The binder covers a mostly helical surface of ALG13, a UDP-N-acetylglucosamine transferase subunit from Microbacteriaceae, where methionine, phenylalanine and leucine side chains lie among arginines.

Target sequence: MTAPLVVVSAGTYHLPFTRLIEWIEPWIARHPEVRTVVQHGPTRPAAGAENHVILPYPDLLDLCARADAVVLQGGAGGVMDLRALGRKPLVVPRVPGDGEVVDDHQLRFTRRVAELELIHPVLTAQTLEELLDAALAGDLDTRLSADVESPGVERFARVLAGTVPPLPASERWRRLWRSGRELARSTASR

The starting design, a 65-residue minibinder: MSELYLEALNRLYEKGYITKEKWEKAYEEEDYDDMIEAAKQAIAQEEDENFLLFSAIVVDDILRR

A model of the two together, with the target as the first chain:
């Protein structure tokens, strides 16, 4: 029997993400039974957590793979790596205007991956605490389906095809076969 | 250049879908035509679904601007 594990990464981006640490600390204080591991980079450590400035990346990913919940900042690298592990993290995007990031790119990225159901977006401290509690209770999906082909990849592939002269039909089938032959067969059955 | 776009550009370069010269042009001029073309080439032949999905998300964001 091992304690529940929560992993939090504020990232190693050169600007601190103090808001994430401020948001997670009250939750940590209410959950002394949970092992909370925090990679905080240039941000201050989280009171009550097992804190690391930086973890070797394989070690961070191993913890994420075993965790009951993962909380990430809205960096694309971490989110896509969690997708490769089949994990659905809670994501708190950095927002402009308070020294966390210079523009809205994390907000735009977070919105897109939330629409694709790759993450649970977190825009308030209350949502963070509610989703962490739900994850520990087994009431939140913290894993992606290994069998589910991403609808976003197929959708975006069609957008990209529409911005270049169409490929021959056999090329389109080959490109789309990773997601199934039904799309080209549907088109051809008209 | 947005850090999101730079990460996608770097991944395309690391995978060999864009040359160093075109990487430098895209970065310096913020002209994403070569990056979009590289992503289309990747869709035709790449097997790394995670890389393809990320590339597609970024290109879609560029095209919506």
């Amino acid at each position: 029997m091992t304690a529940p594990l929560v992993v939090v990464s504020a990232g190693t981006y050169h600007l601190p993400f103090t808001r994430l640490i401020e948001w997670i600390e009250p939750w940590i204080a209410r959950h002394p039974e949970v092992r909370t591991v925090v990679q905080h980079g240039p941000t201050r450590p989280a009171a009550g957590a097992e804190n690391h400035v930086i973890l070797p990346y394989p070690d961070l990913l191993d913890l994420c793979a075993r965790a009951d919940a993962v909380v990430l900042q809205g960096g694309a690298g971490g989110v896509m790596d969690l997708r490769a592990l089949g994990r659905k993290p809670l994501v708190v995007p950095r927002v402009p205007g308070d020294g966390e990031v210079v523009d809205d790119h994390q907000l735009r990225f977070t919105r897109r991956v939330a629409e694709l159901e790759l993450i649970h977006p977190v825009l308030t401290a209350q949502t963070l605490e509610e989703l962490l509690d739900a994850a520990l209770a087994g009431d939140l999906d913290t894993r992606l389906s290994a069998d589910v082909e991403s609808p976003g990849v197929e959708r975006f592939a069609r957008v990209l095809a529409g911005t270049v002269p169409p490929l021959p039909a056999s090329e389109r089938w080959r490109r789309l076969w990773r997601s199934g032959r039904e799309l080209a067969r549907s088109t051809a059955s008209r | 250049m947005s850090e999101l776009y730079l990460e996608a550009l770097n991944r395309l370069y690391e995978k060999g879908y864009i040359t160093k010269e075109k990487w430098e042009k895209a970065y310096e001029e913020e002209d994403y035509d070569d990056m979009i073309e590289a992503a289309k080439q990747a869709i035709a032949q790449e097997e790394d679904e995670n890389f393809l999905l990320f590339s597609a998300i970024v290109v879609d964001d560029i095209l919506r601007r």

Each variant is made from the incumbent, the best design so far, and compared with it. All structures and changes in binding are computed predictions, not measurements.

## Variant 1: position 48

With glutamine in place of the binder's Asp48, the design comes out far behind in the prediction. This loop aspartate has no steady contact with the target, and the variant cannot be placed reliably, so contacts do not explain the loss.

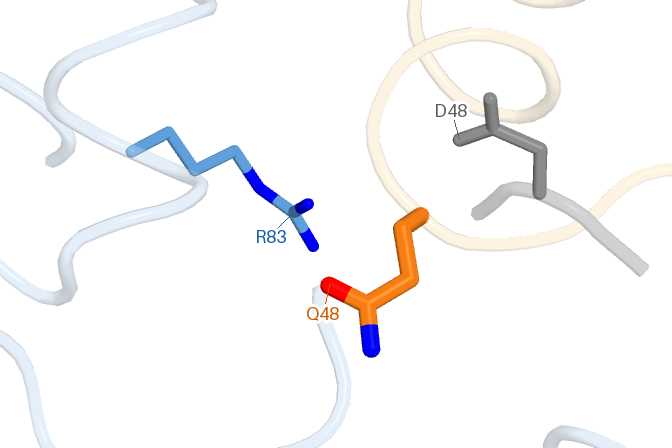
Glutamine (orange) in place of Asp48 (gray), overlaid on the incumbent's pose, with target Arg83 (blue). Here and below, any dashes link polar atoms that lie close in one sampled model; the description keeps to bonds found in a majority of the models.

## Variant 2: positions 50 and 61

Methionine in place of Asn50 and tyrosine in place of Asp61, both in binder helix 4, are expected to weaken binding greatly. Asn50 hydrogen-bonds to the target's Met80 backbone and Arg83, while Asp61 forms a salt bridge with target Arg108. No dependable pose emerges, and losing either polar link could be responsible.

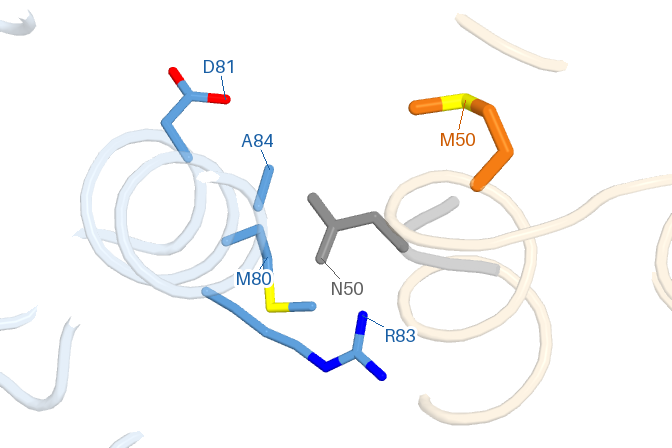
Methionine in place of Asn50, overlaid on the incumbent's pose, with target Met80 and Arg83.

## Variant 3: positions 2 and 56

Glycine in place of Ser2 and leucine in place of Ala56 leave the prediction about level, and the incumbent stays. Loop position 2 gives up only faint contacts. In helix 4, alanine rests against target Phe156, and leucine also reaches Leu160 in a shifted pose, without net benefit for the pair.

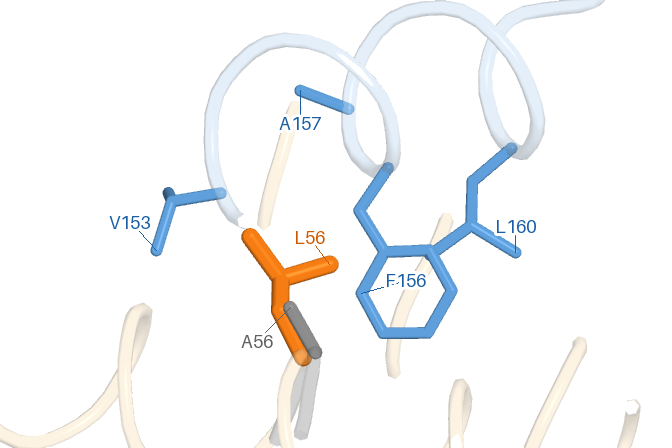
Leucine in place of Ala56, with target Phe156 and Leu160.

## Variant 4: positions 60 and 64

Glutamate in place of Asp60 and glutamine in place of Arg64, both in helix 4, come out far ahead in the prediction and are carried forward. Glu60 keeps the salt bridge to target Arg112 and lies against Val159 instead of Phe156. Arg64 sits near the target's Arg112 and Arg155, whereas neutral Gln64 just grazes Pro166, plausibly relieving repulsion. The pose shifts: binder Arg11 gains a salt bridge to target Asp81, and binder Asp61 loses its packing against Arg108. Neither swap can be credited alone.

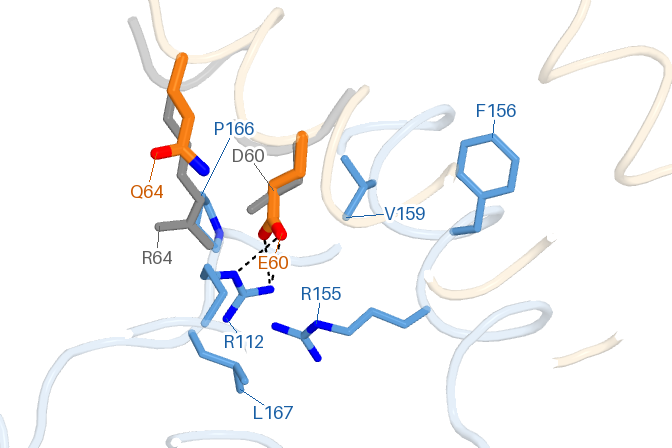
Glutamate in place of Asp60 and glutamine in place of Arg64, with target Arg112, Arg155, Val159 and Pro166.

## Variant 5: position 53

Tryptophan in place of Leu53 is expected to make a much weaker binder. The helix 4 leucine nestles against target Arg83. The bulky indole may not fit there, though the variant's pose is too uncertain to tell.

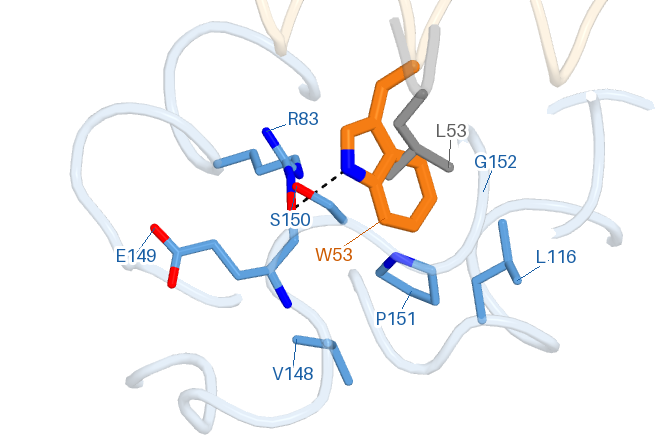
Tryptophan in place of Leu53, with target Arg83, Leu116 and Glu149.

## Variant 6: positions 50 and 54

Glutamine in place of Asn50, with tyrosine in place of Phe54, falls far behind in the prediction. Phe54, on helix 4, sits among the target's nonpolar Ala76, Met80 and Phe109. Burying a hydroxyl there could be costly, as could lengthening the hydrogen-bonding amide at 50. No trustworthy pose separates these possibilities.

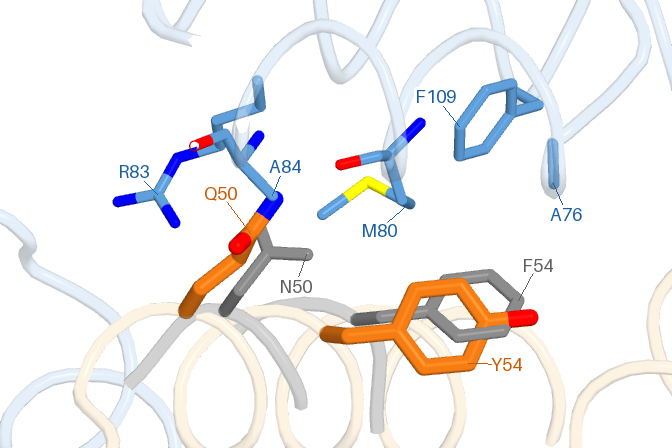
Glutamine in place of Asn50 and tyrosine in place of Phe54, overlaid on the incumbent's pose, with target Met80, Arg83 and Phe109.

## Variant 7: position 50

Much weaker binding is expected with phenylalanine in place of Asn50. The ring cannot make asparagine's hydrogen bonds to the target's Met80 backbone and Arg83, and the binder's placement becomes uncertain. This lone swap suggests that the small polar side chain matters in itself.

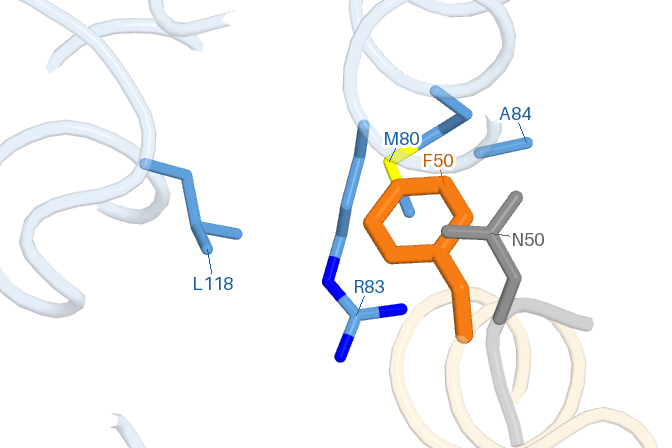
Phenylalanine in place of Asn50, overlaid on the incumbent's pose, with target Met80, Arg83 and Ala84.

## Variant 8: positions 4 and 53

The prediction puts serine in place of Leu4, with histidine in place of Leu53, far behind. Leu4, in helix 1, leans on target His105 and Phe109, and Leu53 on target Arg83. Both replacements are more polar and probably sacrifice hydrophobic packing, although no reliable pose shows this.

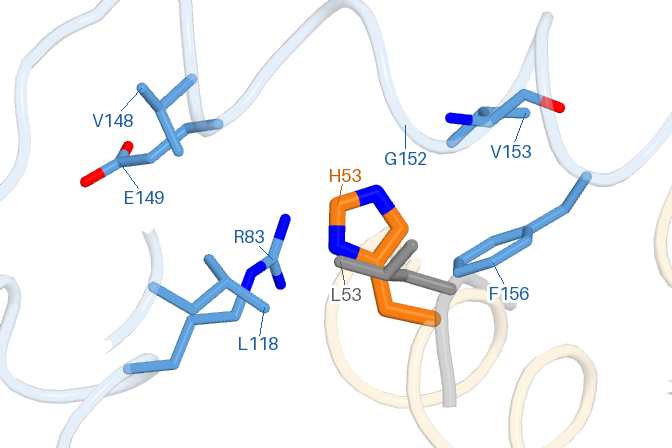
Histidine in place of Leu53, with target Arg83, Val153 and Phe156.

## Variant 9: position 64

Asparagine in place of Gln64 is expected to give a stronger binder, and this variant becomes the incumbent. Near the end of helix 4, glutamine only brushes target Pro166, and the shorter asparagine has no steady partner. Binder Glu3 gains contact with target His105, but nothing at position 64 explains the improvement.

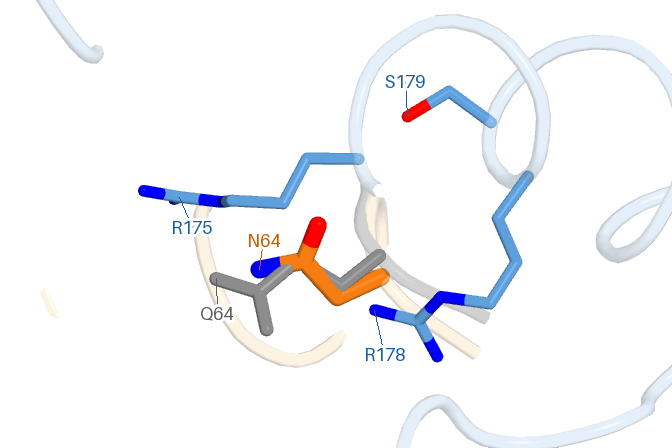
Asparagine in place of Gln64, the earlier binder overlaid on the new pose, with target Arg175, Arg178 and Ser179.

## Variant 10: positions 52 and 63

Tyrosine in place of Leu52 and threonine in place of Leu63, both in helix 4, come out far behind in the prediction. Position 52 trades target Phe156 for Ala157, and the pose shifts, bringing binder Ile57 and Glu60 against Phe156. Neither residue at 63 steadily touches the target. The larger ring may displace the helix, or threonine may destabilize it.

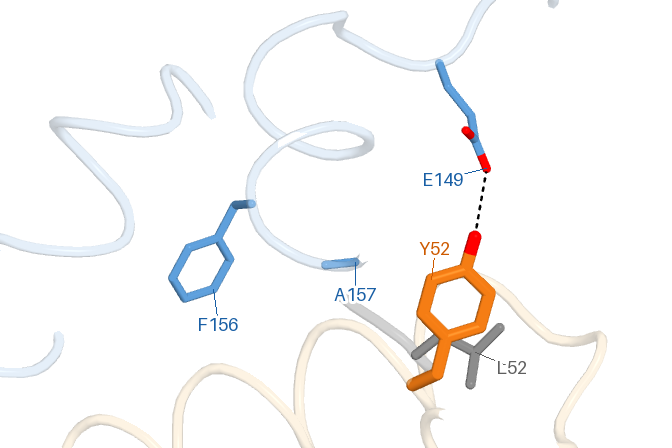
Tyrosine in place of Leu52, with target Phe156 and Ala157.

## Variant 11: positions 39 and 60

With glycine in place of Ala39 and arginine in place of Glu60, the binder is expected to be far weaker. Ala39, in helix 3, makes no lasting target contact, though glycine could loosen that helix. Glu60 pairs with target Arg112, so reversing its charge probably turns attraction into repulsion. The resulting pose is uncertain.

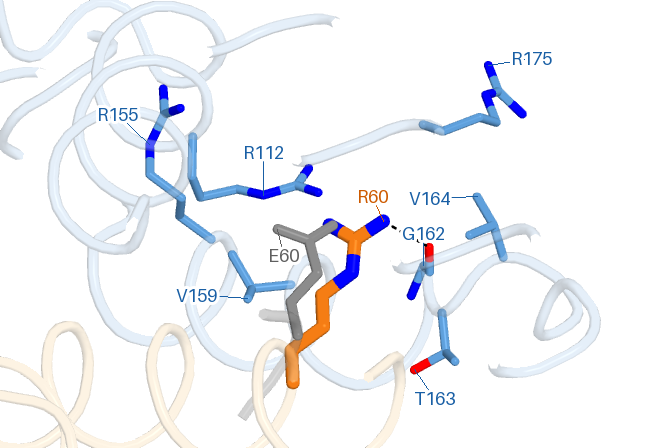
Arginine in place of Glu60, with target Arg112 and Arg155.

## Variant 12: positions 4 and 65

Tyrosine in place of Leu4, with serine in place of Arg65, trails by a wide margin in the prediction. Tyrosine keeps leucine's target partners, His105 and Phe109, and adds Ala76. The pose shifts, and binder Glu3 leaves His105 to hydrogen-bond with target Gln106. Terminal position 65 has no steady contact either way, so the larger ring is the likelier, though unproven, cause.

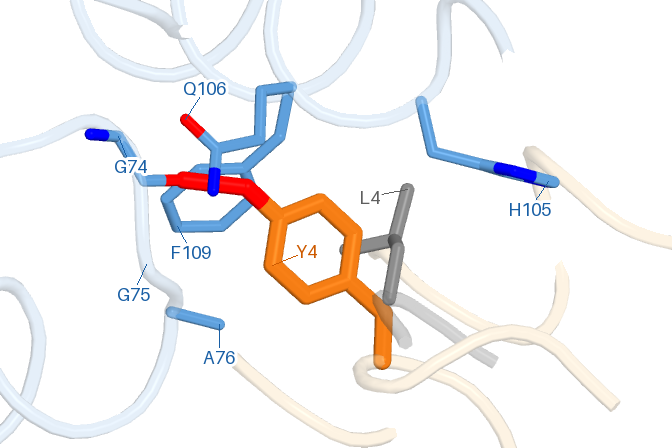
Tyrosine in place of Leu4, with target Ala76, His105, Gln106 and Phe109.

## Variant 13: positions 7 and 60

Glycine in place of Glu7 and aspartate in place of Glu60 are expected to weaken binding sharply. Position 7, in helix 1, loses contact with target Gly77, while Asp60 still pairs with target Arg112 and also meets Phe156. In the shifted pose, binder Arg11 loses its hydrogen bond to the Gly77 backbone and its salt bridge to Asp81. Either a more flexible helix or the shorter acid could be responsible.

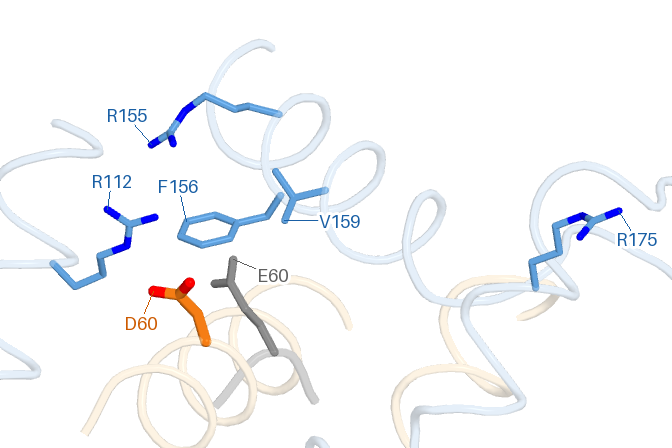
Aspartate in place of Glu60, with target Arg112 and Phe156.

## Variant 14: position 4

Phenylalanine in place of Leu4 lands far behind in the prediction. The ring meets the same target residues, His105 and Phe109, but the pose moves, and binder Glu7 and Arg11 lose their links to the target's Gly77 and Asp81. Extra bulk here seems to pry the rest of helix 1 away.

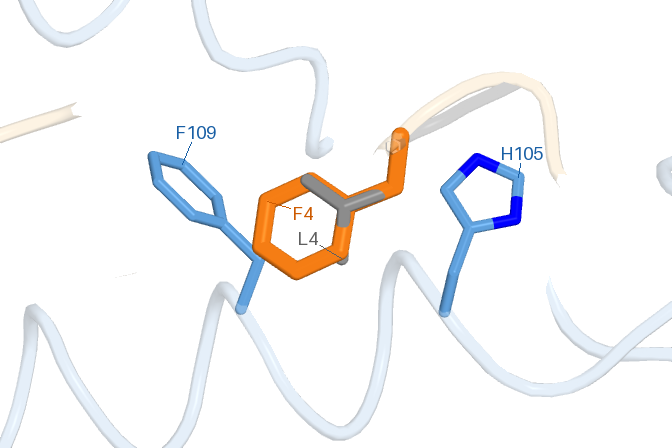
Phenylalanine in place of Leu4, the incumbent overlaid on the new pose, with target His105 and Phe109.

## Variant 15: position 52

Valine in place of Leu52 comes out about even in the prediction and is not kept. Contact with target Phe156 disappears, while binder Glu60 settles against target Arg112 in a shifted pose. Leucine's contact thus looks dispensable, and its loss alone is unlikely to explain variant 10.

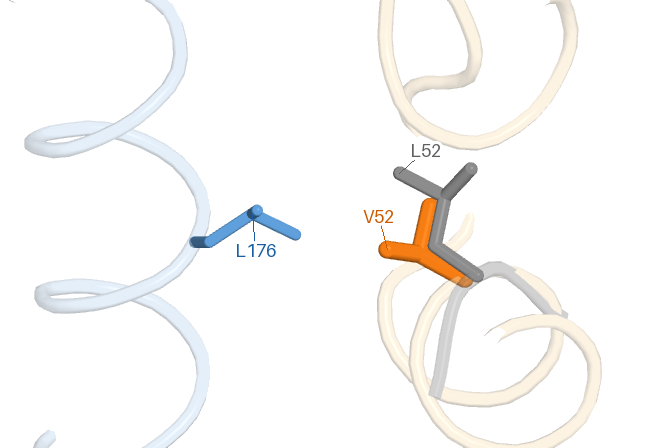
Valine in place of Leu52, the incumbent overlaid on the new pose, with target Leu176.

## Variant 16: positions 7 and 53

A much weaker binder is expected from serine in place of Glu7 with lysine in place of Leu53. Glu7 touches target Gly77, and Leu53 lies against target Met80 and Arg83. The variant finds no convincing pose. Lysine would put positive charge beside Arg83, but the serine may also contribute.

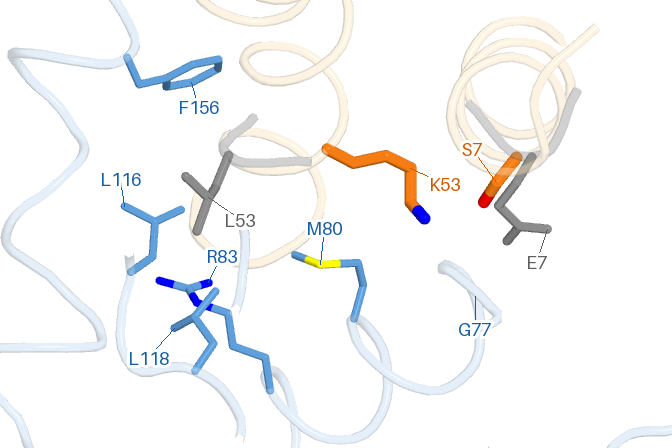
Serine in place of Glu7 and lysine in place of Leu53, overlaid on the incumbent's pose, with target Gly77, Met80 and Arg83.

## What the predictions favor

The best design is variant 9, carrying Glu60 and Asn64. It comes out far ahead of the start in the prediction, with a confidently modelled interface.

Its sequence: MSELYLEALNRLYEKGYITKEKWEKAYEEEDYDDMIEAAKQAIAQEEDENFLLFSAIVVEDILNR

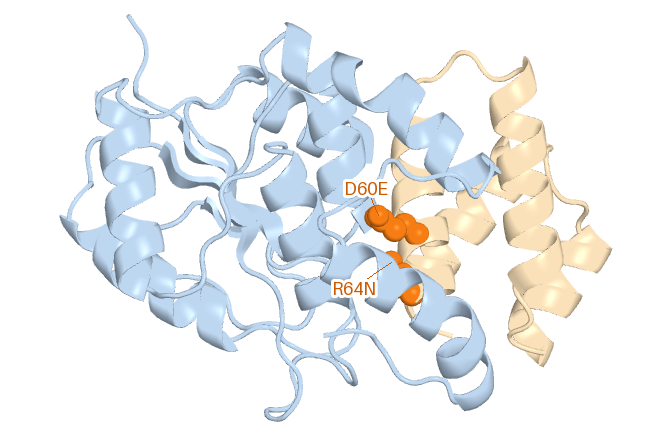
The final complex, with the target pale blue, the binder pale orange and side chains that differ from the start as orange spheres.

Binder helix 4 carries most of the interface. The predictions favor a short amide at 50, hydrogen-bonding to the target's Met80 backbone and Arg83, followed by nonpolar Leu53, Phe54 and Ile57 over target Met80, Phe109 and Leu116. Acids at 60 and 61 meet target Arg112 and Arg108, and the favored combination pairs glutamate at 60 with a small neutral amide at 64. In helix 1, the preference is for leucine at 4 against target His105 and Phe109, with Glu7 and Arg11 reaching the target's Gly77 and Asp81.

The predictions disfavor aromatic replacements at binder positions 4, 50 and 53, and glutamine at 48. On the weaker evidence of paired swaps, they also disfavor polar groups at 53 and 54 and positive charge facing the target's arginines.